# Binding a fibronectin type-III domain of collagen VII

The target was a fibronectin type-III domain from the human collagen alpha-1(VII) chain, which forms the anchoring fibrils of skin. The site lay mostly on beta strands, with an adjoining loop.

Target sequence: PVTDLQATELPGQRVRVSWSPVPGATQYRIIVRSTQGVERTLVLPGSQTAFDLDDVQAGLSYTVRVSARVGPREGSASVLTVRREPET

Starting 70-residue minibinder: SFDLEALLDRFGFSPEKRAVLRALYEELLRAMGERGARQNIYIIMRNFAETGRSREEIEEFLRDIREAFQ

Computed backbone of the complex, before any changes:
């Protein structure tokens, strides 16, 4: 499984999702789902261990599932919940 | 609408990289449909451009995608 799955808030309603490289990973598979049910699927090269999630609406929760594929094998997904608080 | 050639131009990929990226987009279309492929290829191309990935590295990813979505 993927380790150190983290989210960092960025300007412009963006969140950077990052994780530690998985030795031998050839691909990472990402599923992002909001509380409104919208799902985004991404596949990234094994050399990419971060991406920027844009259009992150304040007050919504997003689940981010990341799994690594090493050759023909796909490991278990790690899950992170992201919520950007409204400004007050 | 979506214009793959315009994206390839915007990121400035060499002709040999463009050929590989076009093939990659075709594989993504088969695997996840048009909406998913459009979003995914943009994120991948941006990363490849920012990190200076070689044609060989991009071809390796294409091979991995083909194997993953058999």

Binder helices 3 and 4 met the target along its R40 to P45 strand and the loop carrying S47 and Q48. All structures and outcomes here were computed predictions of the interface, not measurements. Each mutant was made from and compared with the current lead, the best design up to that point. Swaps always refer to the binder.

## The target loop and the rim of the site

The first mutant was I43T/A68Q. Binder I43 had rested against target L42 and F51, while A68 grazed target Q27 and R69. Were the binder to take on both swaps, the predicted result would be essentially no change in binding. The threonine hydrogen-bonded to target Q48 and the glutamine to target Q27, perhaps offsetting the lost packing. The starting design remained the current lead.

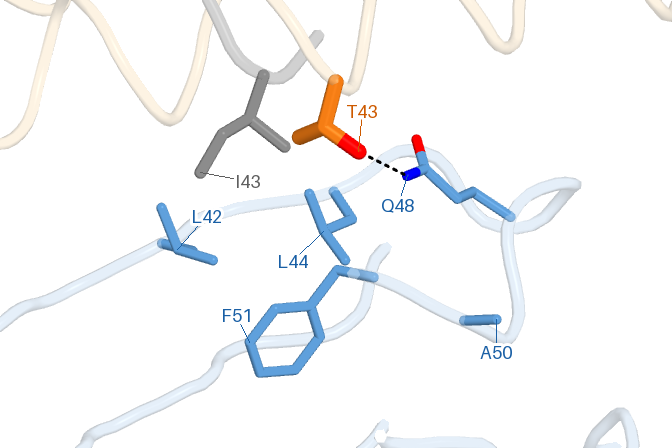
I43T, with the old side chain gray, the new one orange, and target L42, L44, Q48, A50 and F51 blue. The close-ups each come from a single predicted structure, whose polar contacts are dashed; a bond that most other predictions lack is treated as absent in the text.

E67W replaced a glutamate that just reached target R69. It likely made the binder far looser than the current lead. The complex could not be modelled with confidence, and so faint an original contact did not explain the loss.

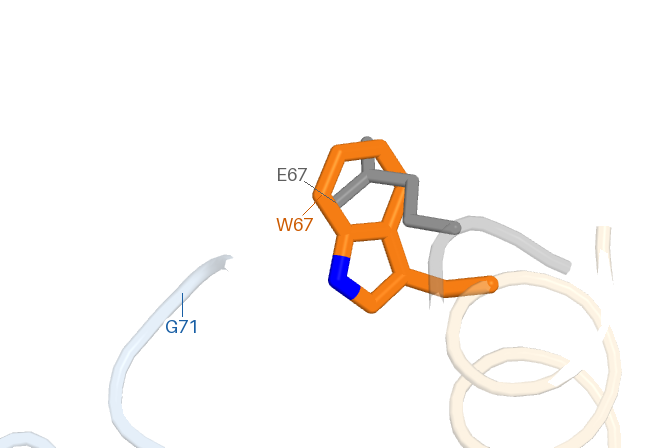
E67W beside target G71.

R53A/D64E changed an arginine hydrogen-bonded to target S47 and an aspartate that brushed target T26 and Q27. The prediction was a poorer binder. The alanine made no lasting contact, although the glutamate lay against target T26 and binder N47 gained hydrogen bonds to target Q48 and the A50 backbone. Either swap could have been responsible.

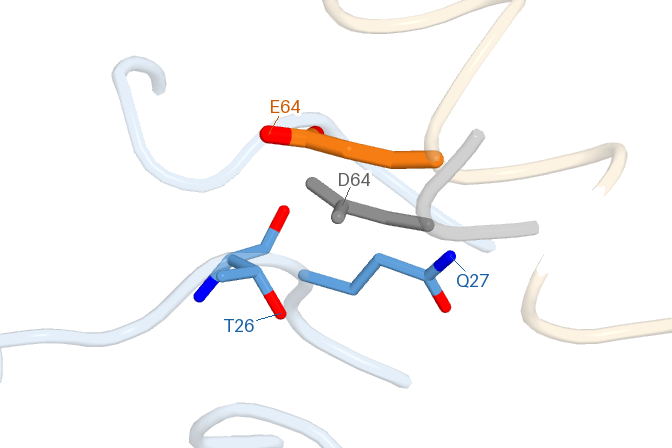
D64E with target T26 and Q27.

N47H altered an asparagine that leaned on target Q48. With this swap, the expected result was an improvement in binding. The histidine kept that contact and both packed against and hydrogen-bonded to target S47, while binder R46 came near target R16. A ring offering a flat face and polar nitrogens plausibly suited this polar loop. N47H became the current lead.

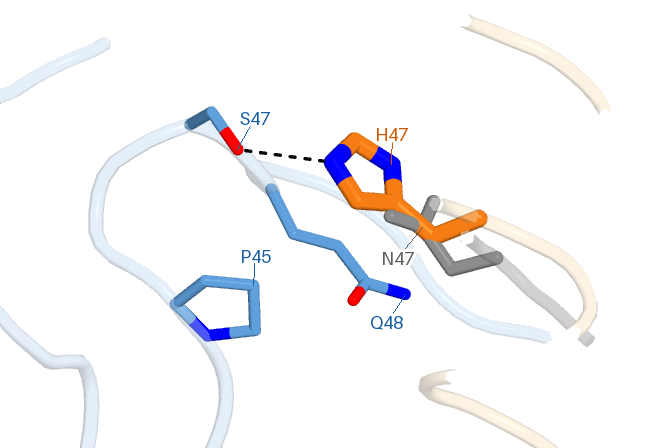
N47H with target P45, S47 and Q48.

A68P replaced the alanine lying lightly against target Q27 and R69. It likely left the binder neither tighter nor looser, and was not kept. The proline's backbone accepted a hydrogen bond from target R69. Proline usually disrupts helices, but may have cost little so near the chain's end.

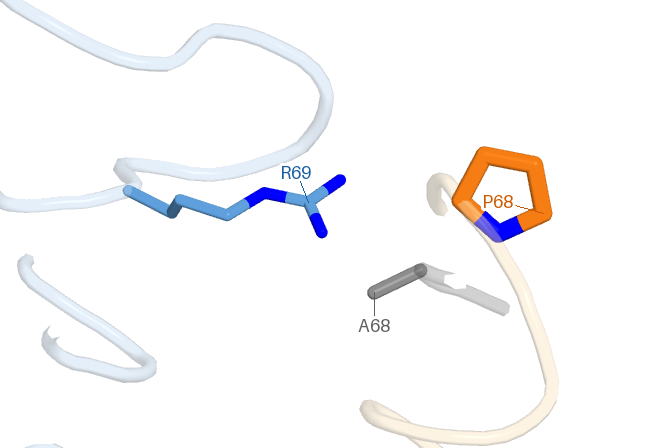
A68P near target R69, with the old binder laid onto the new pose.

## The central strand and its neighbours

N40Q lengthened an asparagine that sat against target L42 and hydrogen-bonded to the target V43 backbone. This was likely a far poorer binder than the current lead. Glutamine kept both contacts, and binder E67 gained a salt bridge to target R69, but binder I43 and H47 lost their packing on target F51 and S47, respectively. The extra methylene probably nudged helix 3 out of place: preserving a hydrogen bond need not preserve the fit around it.

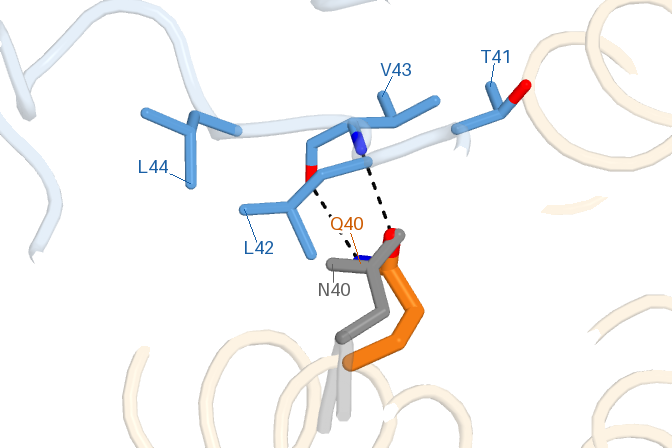
N40Q along target T41, L42, V43 and L44.

I43M exchanged the isoleucine spanning target L42 and F51. Were the binder to adopt it, a loss of binding would be expected. Methionine retained only the contact with target L42. Though also hydrophobic, its flexible, unbranched chain apparently fitted less well than a beta-branched one.

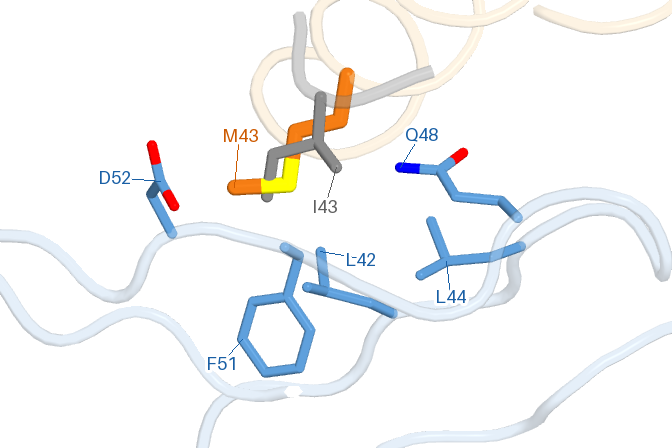
I43M among target L42, L44, Q48, F51 and D52.

I43E/H47P changed that same isoleucine along with the histidine holding target S47 and Q48. The pair likely made the binder much looser, and no reliable binding arrangement emerged. A charge on a hydrophobic patch and a proline within helix 3 were both plausible causes.

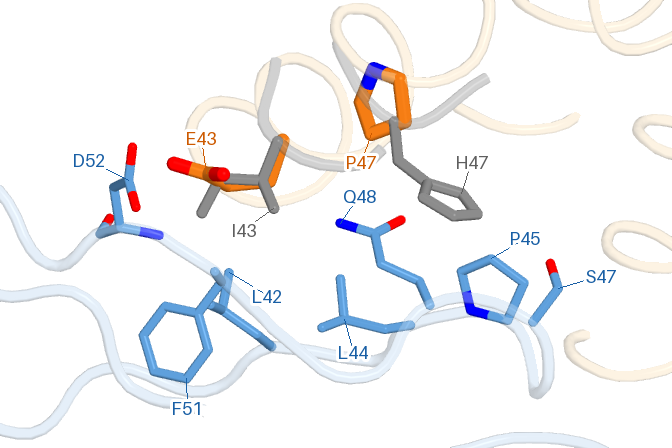
I43E/H47P with target residues including L42, S47, Q48 and F51.

Next came R46E/F61Y. Binder R46 formed a salt bridge with target D52 while lying near the positive target R16, and binder F61 covered target V43, L44 and P45. The mutant was likely a far poorer binder. Tyrosine kept the packing and added hydrogen bonds to the target backbone at V43 and L44, but glutamate found no stable partner. Losing the salt bridge may have mattered, as may accommodating the new hydroxyl.

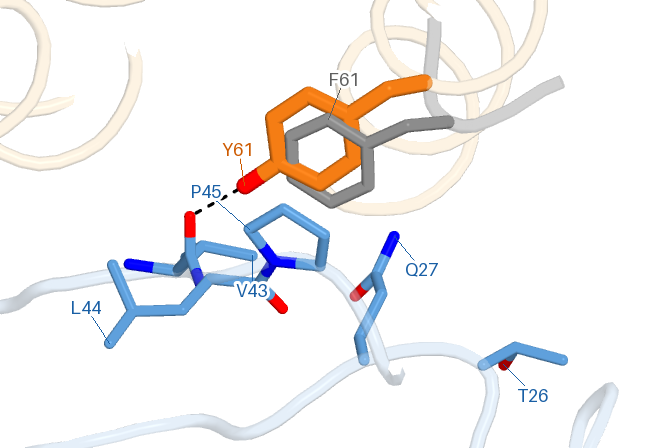
F61Y with target T26, Q27, V43, L44 and P45.

H47Q replaced the ring contacting target S47 and Q48 with a flexible amide. The predicted result was a large loss of binding. The binder could not be placed confidently, suggesting that hydrogen-bonding ability alone was no substitute for histidine's shape.

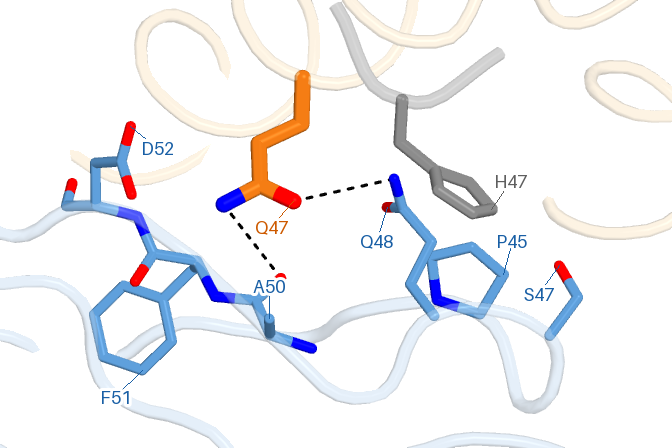
H47Q with target residues including P45, S47 and Q48.

G36K/F61Y changed a glycine with no regular target contact and the phenylalanine over target V43, L44 and P45. Together they likely made the binder far looser, and its position on the target was uncertain. Both mutants containing Y61 had now fared badly, which cast suspicion on the tyrosine without isolating it.

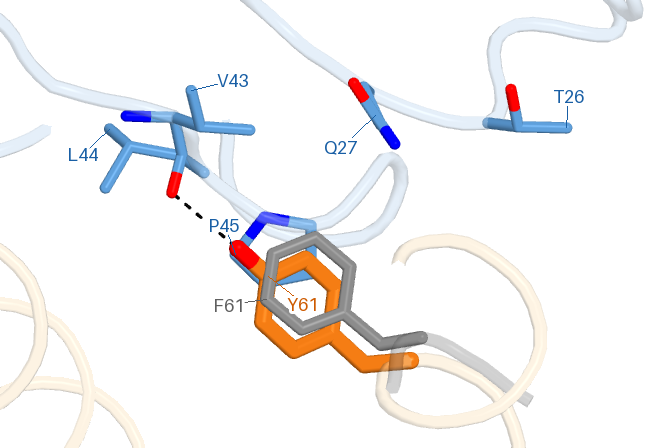
F61Y near target T26, Q27 and V43 to P45.

F69D removed an aromatic ring resting on target R29 and V43. The mutant was likely on par with the current lead, and was not carried forward. Aspartate made no consistent contact, so this packing at the end of helix 4 appeared dispensable.

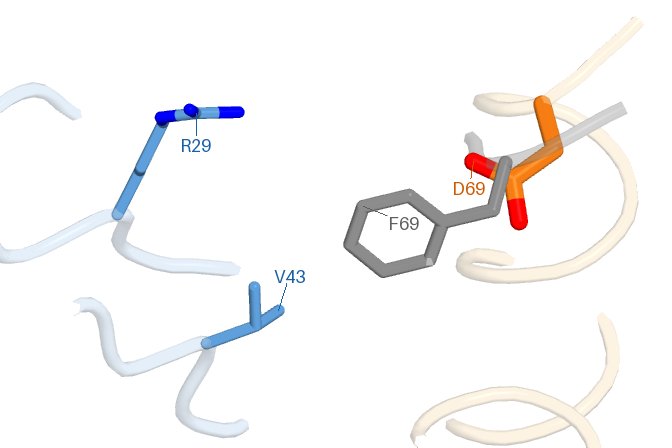
F69D beside target R29 and V43.

## Target R40, the strand backbone and the loop

Q39E/F61H altered a glutamine that by now only skimmed target R40, L42 and D54, together with the phenylalanine on target V43, L44 and P45. Were the binder to take on both, the predicted result would be improved binding. Glutamate formed a salt bridge with target R40 and lay against L42. Histidine hydrogen-bonded to the target V43 backbone while still covering L44 and P45. Binder N40 also gained a hydrogen bond to the target T41 backbone, and binder I44 met target L44. Charge pairing and a compact polar ring may both have helped seat the helices. This mutant became the current lead.

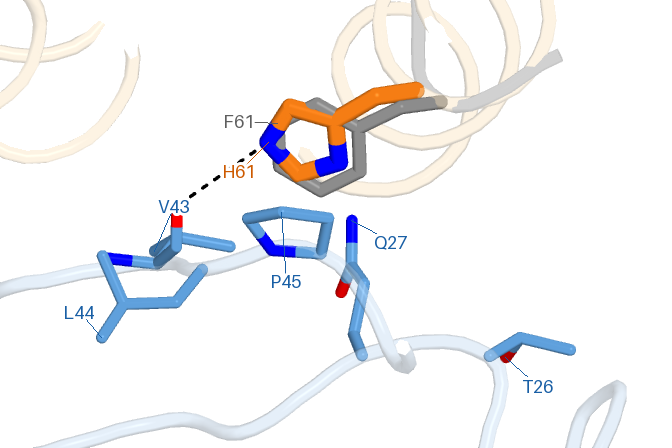
F61H with target T26, Q27, V43, L44 and P45.

R53N shortened a loop arginine that now made only glancing contact with target S47. It likely made the binder looser than the current lead. Asparagine touched the same serine just as faintly, so the contacts offered no explanation.

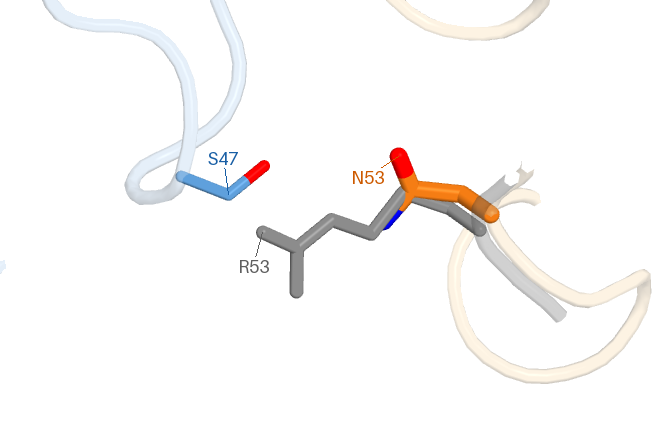
R53N beside target S47.

I44V/R53A trimmed the isoleucine on target L44 and that same arginine near target S47. The prediction put it level with the current lead, which stayed. Valine touched target L44 and P45, while alanine had no steady partner. Binder M32 and H61 gained packing on target T41 and V43, respectively, but binder N40 lost its bond to the target T41 backbone. Gains and losses may have cancelled.

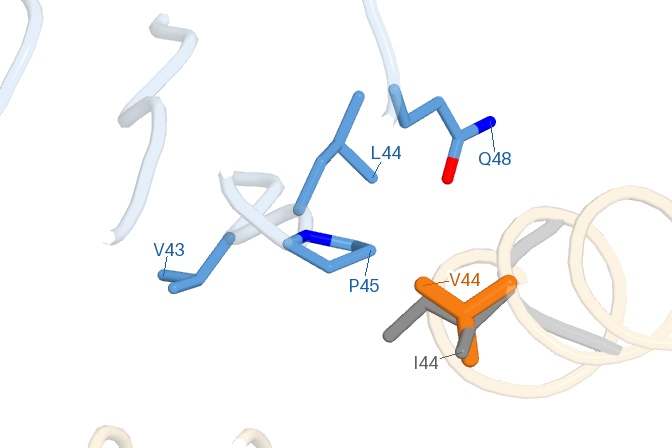
I44V with target V43, L44, P45 and Q48.

E39V replaced the glutamate that paired with target R40 and touched L42. The expected result was a large loss of binding. Valine contacted both residues but could form no salt bridge. Binder R35 now lay near the like-charged target R40, and binder N40 lost its bond to the target T41 backbone. The negative charge had probably both secured the target arginine and eased repulsion around it.

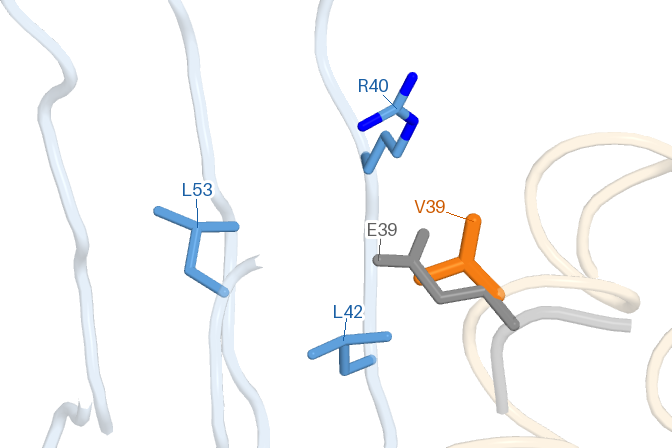
E39V with target R40, L42 and L53.

H47N restored the starting residue where histidine engaged target S47 and Q48. It was likely a poorer binder than the current lead. Asparagine touched only target Q48, supporting the inference that reaching S47 gave histidine its advantage.

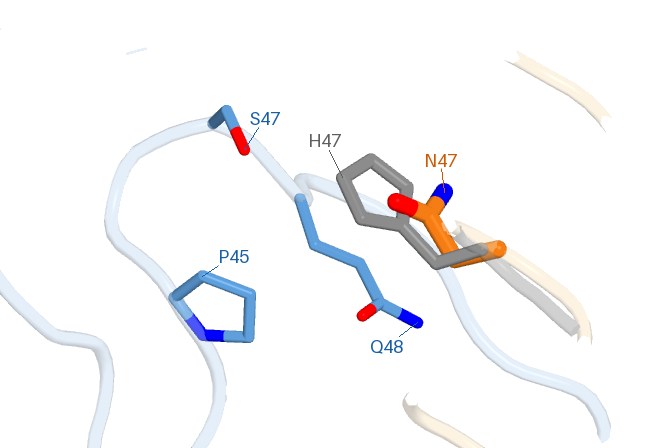
H47N with target P45, S47 and Q48.

H47N/H61F combined that reversal at the target loop with another, at the histidine that bonded to the target V43 backbone and covered L44 and P45. The pair likely made the binder far looser. Asparagine still touched target Q48, and phenylalanine target L44 and P45, but the histidines' hydrogen bonds were gone. Binder I43 and I44 also lost target F51 and L44, respectively. Since the setback exceeded that of H47N alone, H61 appeared to contribute in its own right.

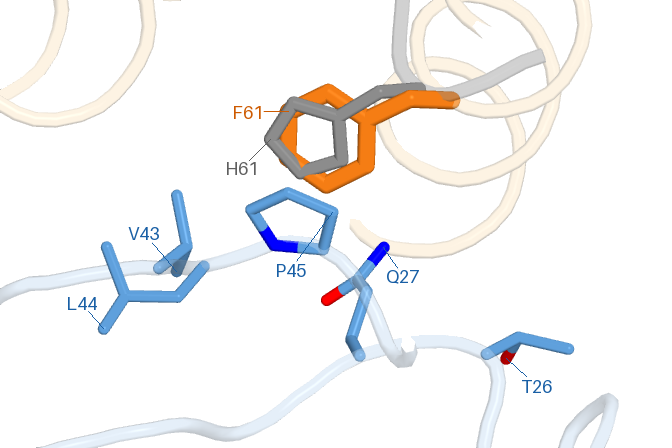
H61F with target T26, Q27, V43, L44 and P45.

A68M enlarged the alanine at the fringe of target Q27 and R69. Were the binder to take it on, no real change in binding would be expected. Methionine reached target V43, but extra packing at this rim seemed to add little, and the swap was not kept.

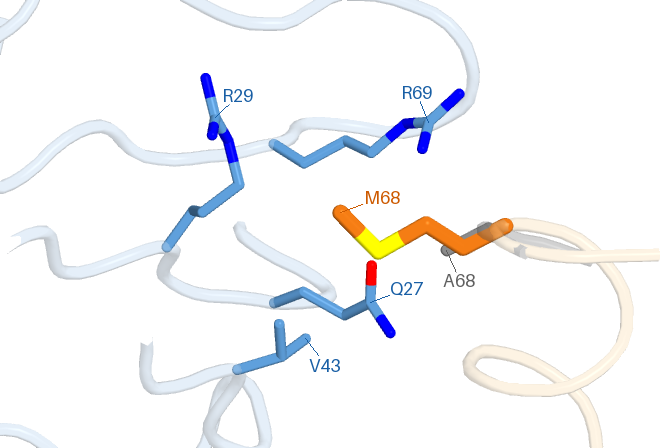
A68M among target Q27, R29, V43 and R69.

## The interface as a whole

The best design carried Q39E/N47H/F61H and was predicted to bind far better than the start, with a confidently modelled interface.

Final sequence: SFDLEALLDRFGFSPEKRAVLRALYEELLRAMGERGARENIYIIMRHFAETGRSREEIEEHLRDIREAFQ

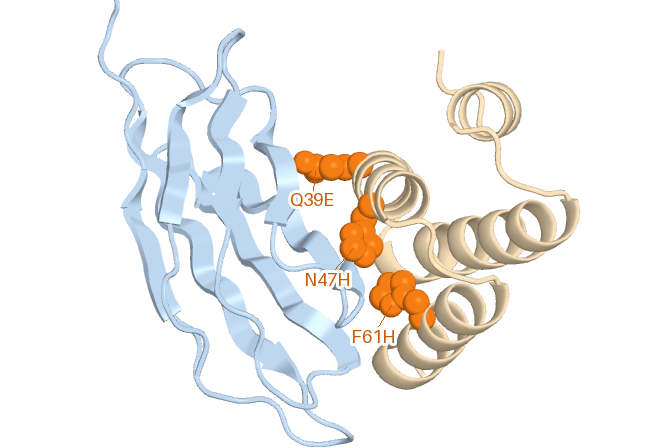
The final complex, with the target pale blue, the binder pale orange, and side chains that differ from the start as orange spheres.

The predictions favored a binder that combined packing with well-fitted polar contacts along the target's central strand. On helix 3, that meant an acidic E39 facing target R40, a short amide at N40 bonding to the target T41 and V43 backbone, a branched I43 on target L42 and F51, and the H47 ring against target S47 and Q48. Binder R46, paired with target D52, seemed worth keeping, though it was never changed alone. On helix 4, they favored the small polar ring of H61, which covered target L44 and P45 while bonding to the V43 backbone. Binder F48 and I65 added hydrophobic contacts but went untested, and positions 68 and 69 tolerated change without benefit.

The predictions argued against valine at binder position 39, a longer amide at 40, methionine at 43, either amide at 47 and, for less clear reasons, asparagine at 53 or tryptophan at 67. Glutamate at 43 or 46, proline at 47, lysine at 36 and tyrosine at 61 also warranted caution, although each was seen only alongside another swap.